A greasy patch on a protein surface is an inviting place to bind, but this one comes with conditions. The target is a TIGR02757 family protein from an unclassified member of the Elusimicrobiota. Its binding site is built mostly from helices, where phenylalanine, leucine, methionine and alanine side chains lie beside a tyrosine, with lysines, arginines and glutamates around them. A binder has to cover the oily parts without stranding its own charges, and meet the target's charges with opposite ones.

Target sequence: MPPARKYFEALYSLRNRPEFIHPDPLEFVWRYKKPGDMEIAGIIAASLAYGNVKQILKSVEKVLGPMGRSPRAFLIAASRKDLERLYGGFKHRFTTGREMIVFLLALKAALKKYGSLNKAFVAVMSRGTPNYEETIYRFVGLVFPGLCTPTLIPCPAHKSSFKRLNLFLRWMVRRDSVDPGPWKGVPASGLIIPLDTHMHRVSREMGVTRRKDTSMRTAAEITAFFSKLEPSDPVKYDFCLTRAGIRKEKAPPTI

The binder is a 93-residue miniprotein that meets this site with three helices.

Starting binder sequence: QARDFFRNFTREERRRLLRFFARFARDLREDLREAKRRRRRSGDPDDNAYYFILRFLLREFLELFREMARALRGDDDGDDSDLAALLREFLAA

Computed backbone of the complex, before any changes:
């Protein structure tokens, strides 16, 4: 394992670059400078990160465009009627305008109650867990209390990999040339690989996993391998291993 | 994209990067050959995993090097004899 580190580091240095972001929903987080705006853009972009990348980028633009320069300020000020007018006709694959309105209203309420999504996450941290799997469940329960929707709000009772939320956390927590890292008080050591089909294929090719599914168990197994390489940042190599721009065989990693 | 990233470097910086890359790929090939021999002699799962990891990484470096070479060729009509030599060294088995 450690003898391979230098090769992973070289790949990271060459691919973990801002020039390789587009096309990727991560690009929407970089449009904002304030942490409070970046986290709102991030949870919207990550939650819509399923399907074809062109469709994802178009859909995220439709949600963020009406929010102007400050998604945070927009959500704090917006009434249910405002959201119905702006998003009632929204569609992104299986996500409807009704679901989007429920999602945005929950984010508004969370901002009012906790001050930020960063603070809401910190409030449920450090419950004696080795990673953020349990913390993510508690975070969803704080931000979306009593809510479970088909595409945007995962049900805590279902043990999914939470790949879109793990992608959101990667963007909020890690700080390098690609990940903006606006959050404070959340160590990268607890992050879990946002396991999509691209990262799964790569992990199987490397023999890091023999599992054929993309469950949380599989994500944890892959994360454990990378924890041996980088204990302080197990998801360090996710972007550079899954960026399809060099190969052009597959769409950029979407989650 | 690799092309945009590589275009931000001077001609000399591009050559240094390609030389580093060629040396790194040579080291990786040597490590891969040794990992292959060790895997065949050993029943150790760690030796098996190490072989597959290095094989995957070599493929990724070869693809990245080809993309960079294409980007350099598209931007620079000048003397590329150093690039040709580095490409041959990089691609040598």
């Amino acid at each position: 394992m450690p003898p391979a580190r230098k090769y992973f580091e070289a790949l990271y240095s060459l691919r973990n670059r801002p020039e390789f972001i587009h096309p990727d929903p991560l690009e929407f987080v970089w449009r904002y400078k304030k942490p409070g705006d970046m986290e709102i853009a991030g949870i919207i972009a990550a939650s819509l990160a399923y399907g074809n990348v062109k469709q994802i980028l178009k859909s995220v633009e439709k949600v963020l465009g009406p929010m102007g320069r400050s998604p945070r300020a927009f959500l704090i000020a917006a009434s249910r009627k405002d959201l119905e007018r702006l998003y009632g006709g929204f569609k992104h694959r299986f996500t409807t305008g009704r679901e989007m309105i429920v999602f945005l209203l929950a984010l508004k309420a969370a901002l009012k109650k906790y001050g930020s999504l960063n603070k809401a996450f910190v409030a449920v941290m450090s419950r004696g867990t080795p990673n953020y799997e349990e913390t993510i469940y508690r975070f969803v329960g704080l931000v979306f209390p009593g809510l479970c929707t088909p595409t945007l709000i995962p049900c805590p009772a279902h043990k999914s990999s939470f790949k879109r939320l793990n992608l959101f956390l990667r963007w909020m927590v890690r700080r390098d040339s690609v990940d903006p890292g606006p959050w404070k008080g959340v160590p990268a050591s607890g992050l879990i690989i946002p396991l999509d089909t691209h990262m799964h294929r790569v992990s199987r090719e490397m023999g890091v996993t023999r599992r054929k599914d993309t469950s949380m168990r599989t994500a944890a197994e892959i994360t454990a391998f990378f924890s041996k390489l980088e204990p302080s940042d197990p998801v360090k190599y996710d972007f550079c291993l899954t960026r399809a721009g060099i190969r052009k065989e597959k769409a950029p990693p979407t989650i | 994209q690799a092309r945009d990233f590589f275009r931000n470097f001077t001609r000399e910086e591009r050559r240094r990067l390609l030389r580093f890359f060629a040396r790194f790929a040579r080291d990786l090939r040597e490590d891969l050959r040794e990992a292959k021999r060790r895997r065949r002699r050993s029943g150790d799962p760690d030796d098996n995993a190490y072989y597959f990891i290095l094989r995957f990484l070599l493929r990724e470096f070869l693809e990245l090097f080809r993309e960079m070479a294409r980007a350099l060729r598209g931007d620079d009509d000048g003397d590329d004899s150093d690039l040709a030599a580095l490409l041959r060294e990089f691609l040598a088995a």

Every structure and every binding outcome here is a computer prediction made from modeled complexes, not a laboratory measurement. Each step is compared with the parent sequence, meaning the best binder so far, and a mutation is carried forward only when the parent sequence is updated.

The first step is Glu63→Arg, on the binder's third helix. Glu63 has no steady contact with the target, though the target's Arg15 and Ala244 are nearby. Does Glu63→Arg strengthen how the binder holds onto the target?

Result: No, binding is predicted to stay roughly where it was, and the parent sequence keeps Glu63. The new Arg63 only grazes Arg15 and Ala244. Glu63 had little to lose, and an arginine probably gains little beside another positive charge.

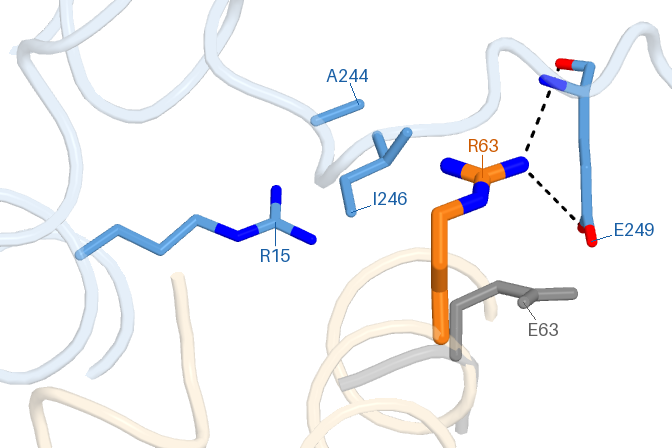
Close-up of Glu63→Arg near target residues Arg15 and Ala244, with the old side chain gray, the new one orange and the target's residues blue. Dashes in these pictures mark polar contacts in a single prediction; only those that persist from model to model count as bonds in the text.

The next step combines Leu28→Asp on the second helix with Arg59→Asn and Glu67→Ser on the third. Leu28 packs against the target's Tyr7, and its backbone hydrogen-bonds to the same residue. Arg59 forms a salt bridge with the target's Glu205, while Glu67 has no steady contact. If these three mutations went into the binder, would the complex with the target be more or less stable?

Result: Less stable, by prediction, so none is kept. The model finds no reliable placement for this binder, so there are no new contacts to read. Asparagine carries no charge to pair with Glu205, which may contribute, but the three mutations came together and none can be singled out.

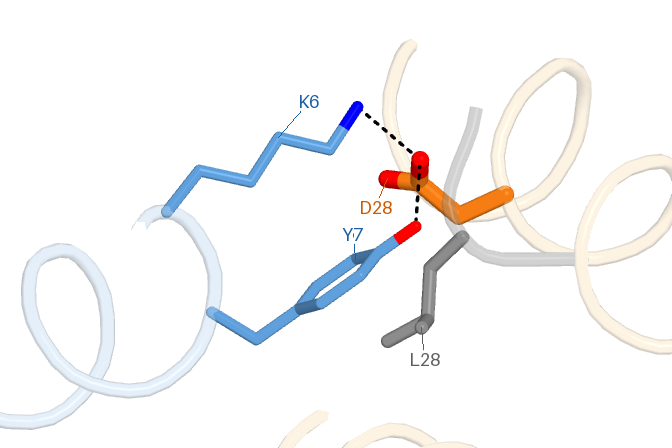
Close-up of Leu28→Asp near target residues Lys6 and Tyr7.

Now take Phe24→His, on the second helix. Phe24 packs on the target's Tyr7 and Ala10. Does Phe24→His leave binding intact?

Result: Yes, and the prediction is that it improves it by a large margin. His24 joins the parent sequence. It still packs on Ala10 but no longer on Tyr7, while the binder's Phe5 and Leu17 now reach Leu14 and Asp27 packs on Tyr7. Histidine keeps an aromatic ring but is more polar, which may suit this spot; even so, the contacts don't fully explain so large a gain.

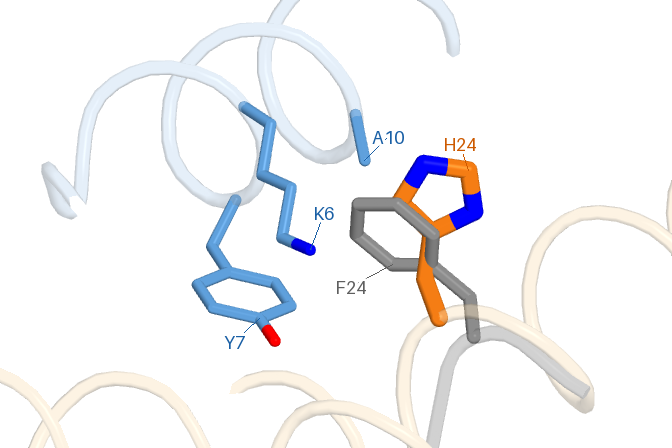
Close-up of Phe24→His near target residues Lys6, Tyr7 and Ala10.

The third helix also carries Ile53, which packs between the target's Phe8 and Phe225. The mutation is Ile53→Tyr. Does it strengthen how the binder holds onto the target?

Result: No, binding is predicted to get far weaker, and Ile53 stays. The model no longer settles on a trustworthy arrangement of the two proteins. Tyrosine is bulkier than isoleucine, so a likely reason is that the larger ring doesn't fit here.

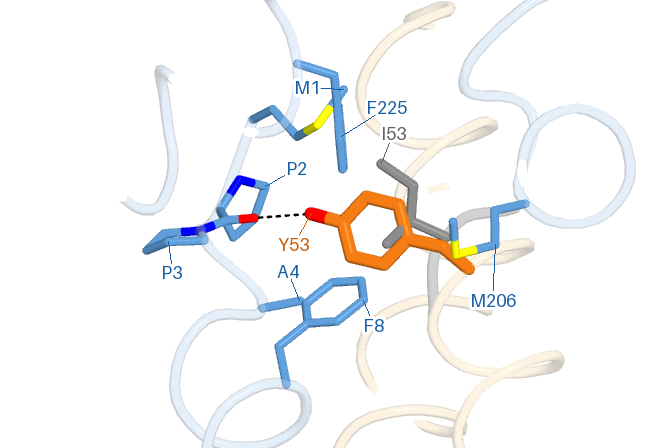
Close-up of Ile53→Tyr near target residues Phe8, Met206 and Phe225.

One turn further along lies Phe56, which packs on the target's Val202, Met206 and Leu241. The mutation is Phe56→Val. If it went into the binder, would the complex with the target be more or less stable?

Result: About equally stable, by prediction, so the parent sequence keeps Phe56. Val56 packs on Glu205 and Met206, giving up Val202 and Leu241. Elsewhere the binder's Ala2, Phe20 and Phe52 gain contacts, while Phe5 loses Leu14. Valine is smaller but still oily, which probably preserves enough of the packing.

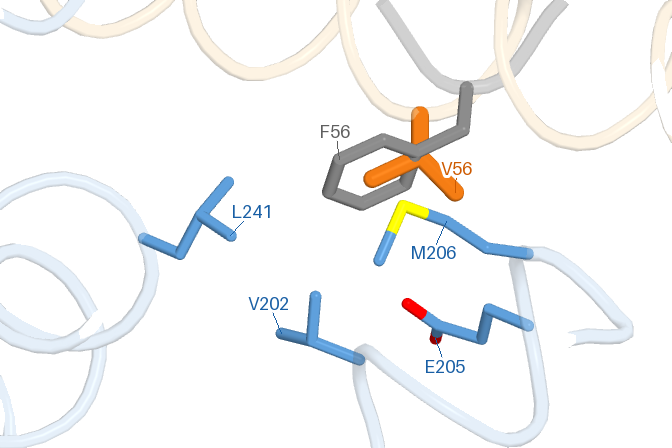
Close-up of Phe56→Val near target residues Val202, Glu205, Met206 and Leu241.

Three mutations on the second helix come next: Phe21→Asn, Asp27→Asn and Asp31→Asn. Phe21 packs on the target's Ala10 and Leu14. Asp27 and Asp31 both pack on Tyr7; Asp27 also hydrogen-bonds to it through its backbone, and Asp31 forms a hydrogen bond with it too. Does the trio leave binding intact?

Result: No, it is predicted to impair binding severely, and none of the three is kept. The binder shifts on the target. Asn21 and Asn31 have no steady contact, and Asn27 only skims Tyr7. Losing an oily ring and two negative charges plausibly hurts, but this step can't say which loss matters most.

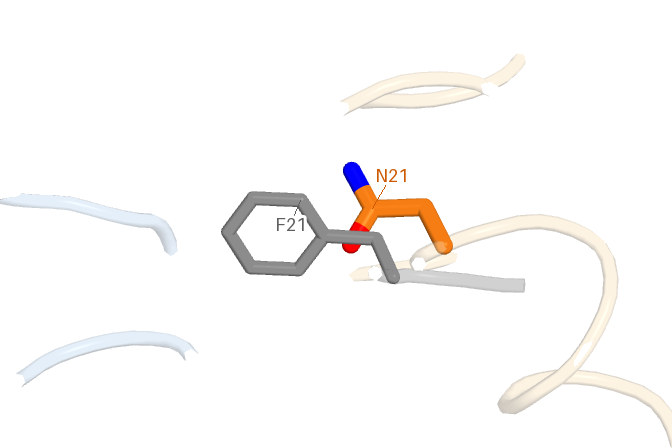
Close-up of Phe21→Asn, with the old binder laid onto the new pose and no target residue close enough to be drawn.

The third helix now takes Asp46→Trp, Phe52→Lys and Met68→Leu together. Asp46 lightly touches the target's Met1, Phe52 lightly touches Glu205 and Met206, and Met68 packs on Leu14. Does this set strengthen how the binder holds onto the target?

Result: No, binding is predicted to get weaker, and the parent sequence is unchanged. Lys52 does pack on Met206, but Trp46 and Leu68 find no steady partner, and the binder's Phe5 loses Leu14. The lost packing on Leu14 may be part of the cause, though the mutations can't be separated.

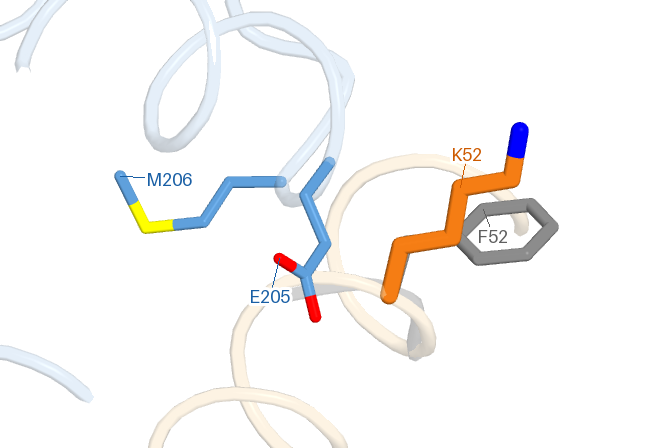
Close-up of Phe52→Lys near target residues Glu205 and Met206.

On the first helix, Phe5 packs on the target's Leu14, Arg17 and Phe20. The mutation is Phe5→Val. If it went into the binder, would the complex with the target be more or less stable?

Result: About equally stable, by prediction, so Phe5 stays for now. Val5 packs on Glu19 and Phe20, and the binder's Phe9 picks up Arg17. The smaller side chain is still oily, which likely lets it hold on to Phe20.

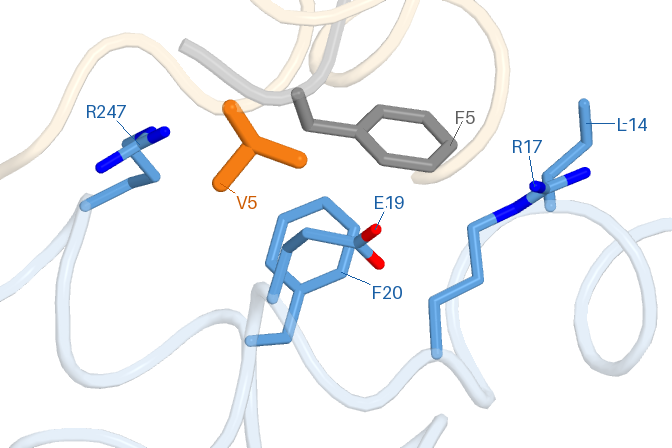
Close-up of Phe5→Val near target residues Leu14, Arg17, Glu19 and Phe20.

At the very start of the binder, in a loop, Gln1 lightly touches the target's Glu19, Phe20 and Arg247. The mutation is Gln1→Gly, which removes the side chain altogether. Does Gln1→Gly leave binding intact?

Result: Yes, essentially untouched, the prediction says, and the parent sequence keeps Gln1. Gly1 forms a backbone-to-backbone hydrogen bond with Glu19. That kind of bond needs no side chain, which probably explains why so little changes.

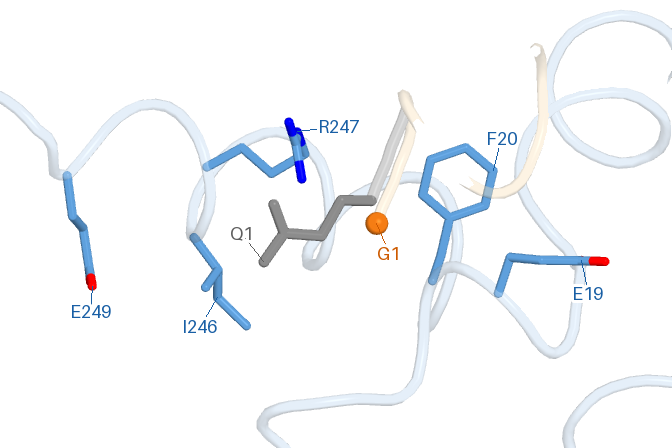
Close-up of Gln1→Gly near target residues Glu19, Phe20 and Arg247.

Phe21 returns, this time alone, as Phe21→Gly. In the parent sequence it packs on the target's Ala10 and Leu14. Does Phe21→Gly strengthen how the binder holds onto the target?

Result: No, binding is predicted to stay roughly where it was, and Phe21 is kept. Gly21 scarcely meets Leu14, but the binder's Phe20 now packs on Ser13 and Leu14, which may compensate. Compare the earlier trio: losing the Phe21 ring need not be costly, so the damage there may have come from the aspartates, from asparagine itself or from the combination.

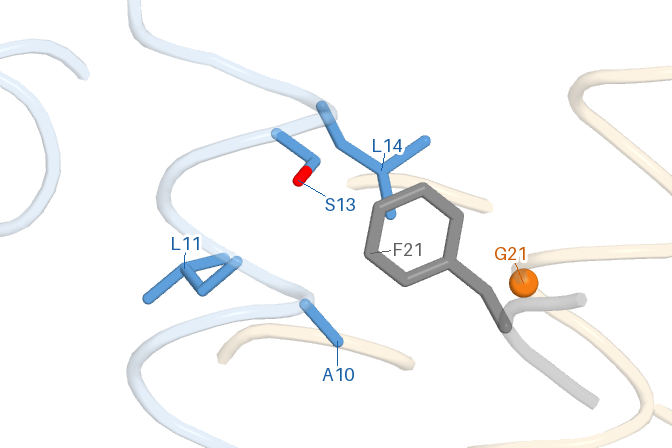
Close-up of Phe21→Gly near target residues Ala10, Leu11, Ser13 and Leu14.

Phe5→Val also returns, now joined by Asn48→Val and Ala49→Met on the third helix. Phe5 packs on Leu14, Arg17 and Phe20 as before, Asn48 has no steady contact, and Ala49 lightly touches Met206. If all three went into the binder, would the complex with the target be more or less stable?

Result: More stable, by prediction, and all three join the parent sequence. Val5 packs on Glu19 and Phe20, Val48 still touches nothing steadily, and Met49 packs on Met1, Gly207, Val208 and Phe225. Since Phe5→Val changed little alone, the longer, oily Met49 is a plausible source of the gain, but it was never tested by itself.

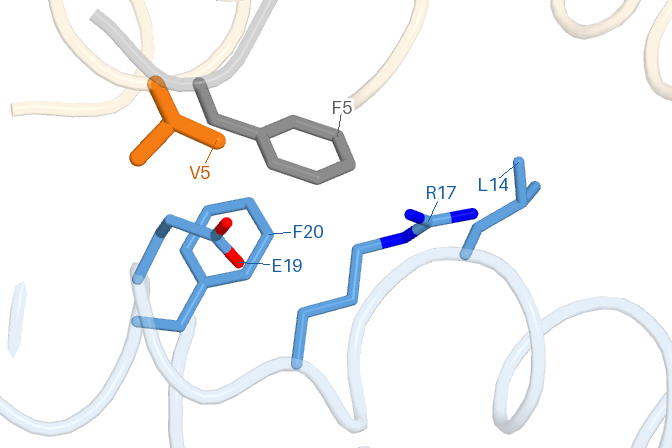
Close-up of Phe5→Val near target residues Leu14, Arg17, Glu19 and Phe20.

Near the start of the first helix, Ala2 lightly touches the target's Phe20 and Arg247. The mutation is Ala2→Tyr. Does Ala2→Tyr leave binding intact?

Result: Yes, and it is predicted to improve it, so Tyr2 joins the parent sequence. Its side chain hydrogen-bonds to the backbone of Leu14 and packs on Phe20. The binder's Asp4, Val5 and Leu17 also gain contacts. Tyrosine offers both an aromatic ring and a polar group, and this spot seems to use both.

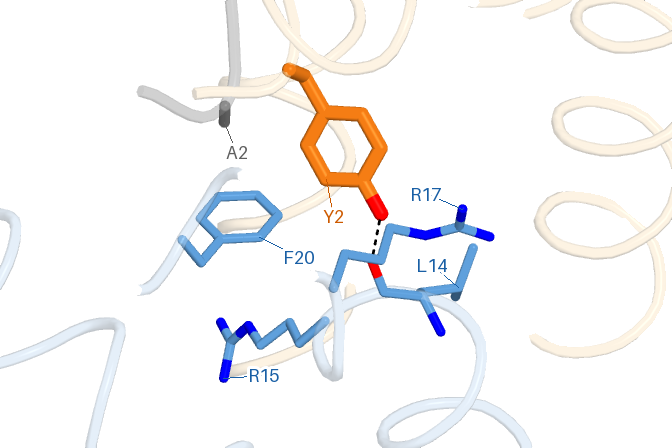
Close-up of Ala2→Tyr near target residues Leu14, Arg15, Arg17 and Phe20, with the old binder laid onto the new pose.

Another trio falls on the third helix: Asp46→Leu, Leu57→Gln and Leu64→Ile. Asp46 has no steady contact, Leu57 packs on the target's Phe8, and Leu64 packs on Leu14 and Arg15. Does this set strengthen how the binder holds onto the target?

Result: No, binding is predicted to get far weaker, and all three are dropped. The model gives no dependable placement for the binder. Putting polar glutamine where leucine met Phe8 is a likely contributor, but the trio leaves the blame shared.

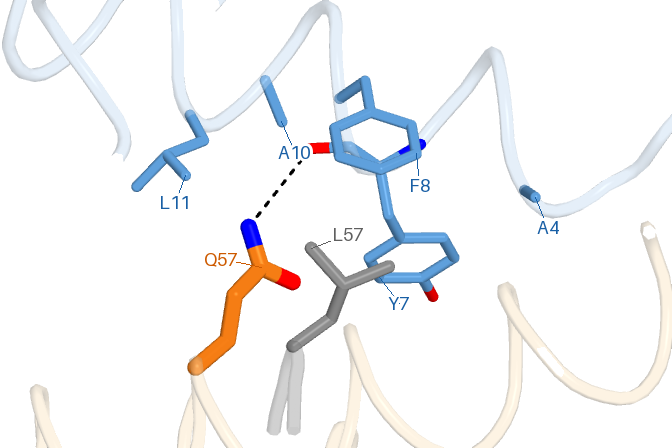
Close-up of Leu57→Gln near target residues Ala4, Tyr7, Phe8 and Leu11.

Finally, Leu28 is changed alone, as Leu28→Arg. It still packs on the target's Tyr7 and hydrogen-bonds to it through its backbone. If Leu28→Arg went into the binder, would the complex with the target be more or less stable?

Result: Much less stable, by prediction, so Leu28 stays. Arg28 still packs on Tyr7, but the backbone hydrogen bond is gone, as is the salt bridge between the binder's Asp27 and the target's Lys6. A positive charge near Lys6 is probably unwelcome.

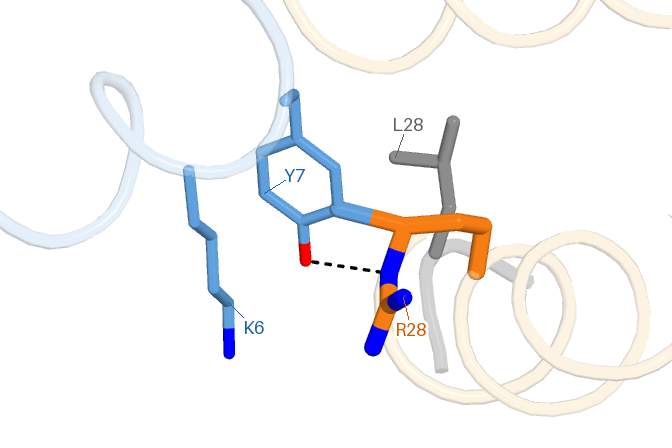
Close-up of Leu28→Arg near target residues Lys6 and Tyr7.

The best binder is therefore the parent sequence as it stood after Ala2→Tyr. It carries Tyr2, Val5, His24, Val48 and Met49, and is predicted to bind far better than the starting design.

Final binder sequence: QYRDVFRNFTREERRRLLRFFARHARDLREDLREAKRRRRRSGDPDDVMYYFILRFLLREFLELFREMARALRGDDDGDDSDLAALLREFLAA

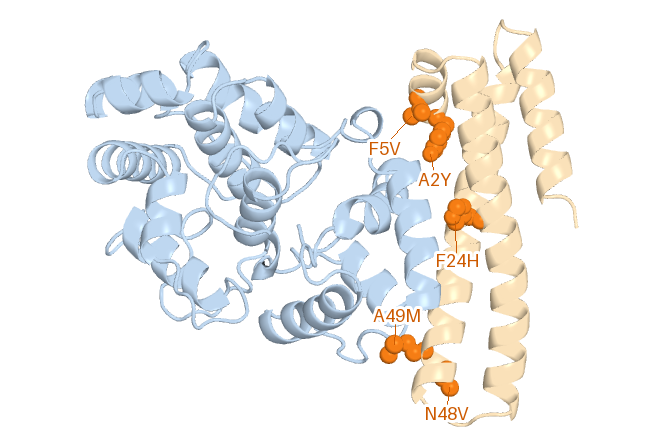
The whole final complex, with the target in pale blue, the binder in pale orange and the side chains that differ from the start as orange spheres.

What does this target want from a binder? The predictions favor an oily core on the third helix. Position 53 wants isoleucine rather than a bulky tyrosine against Phe8 and Phe225. Position 57 probably wants leucine against Phe8, though its replacement was tested only in company. Position 56 needs something oily, but valine serves about as well as phenylalanine. Methionine at 49 looks helpful, with the same caution about company.

On the second helix, the predictions favor leucine at 28, and replacing it with a charged residue is best avoided: arginine failed alone, and aspartate failed within a trio. Histidine at 24 brings the largest single gain. Aspartates at 27 and 31 are worth keeping beside Tyr7 and Lys6, although they were changed only together and alongside Phe21. On the first helix, tyrosine at 2 is favored for its mix of ring and polar group, while position 5 accepts valine or phenylalanine.

Charges belong where they find partners: Arg59 with the target's Glu205, and Glu60 with its Arg15. Glu60 was never varied, and Arg59 only in a group, so that advice rests mainly on the modeled contacts. Positions 1, 21 and 63 each tolerated the one mutation tried there alone, which makes them less pressing places to look for gains.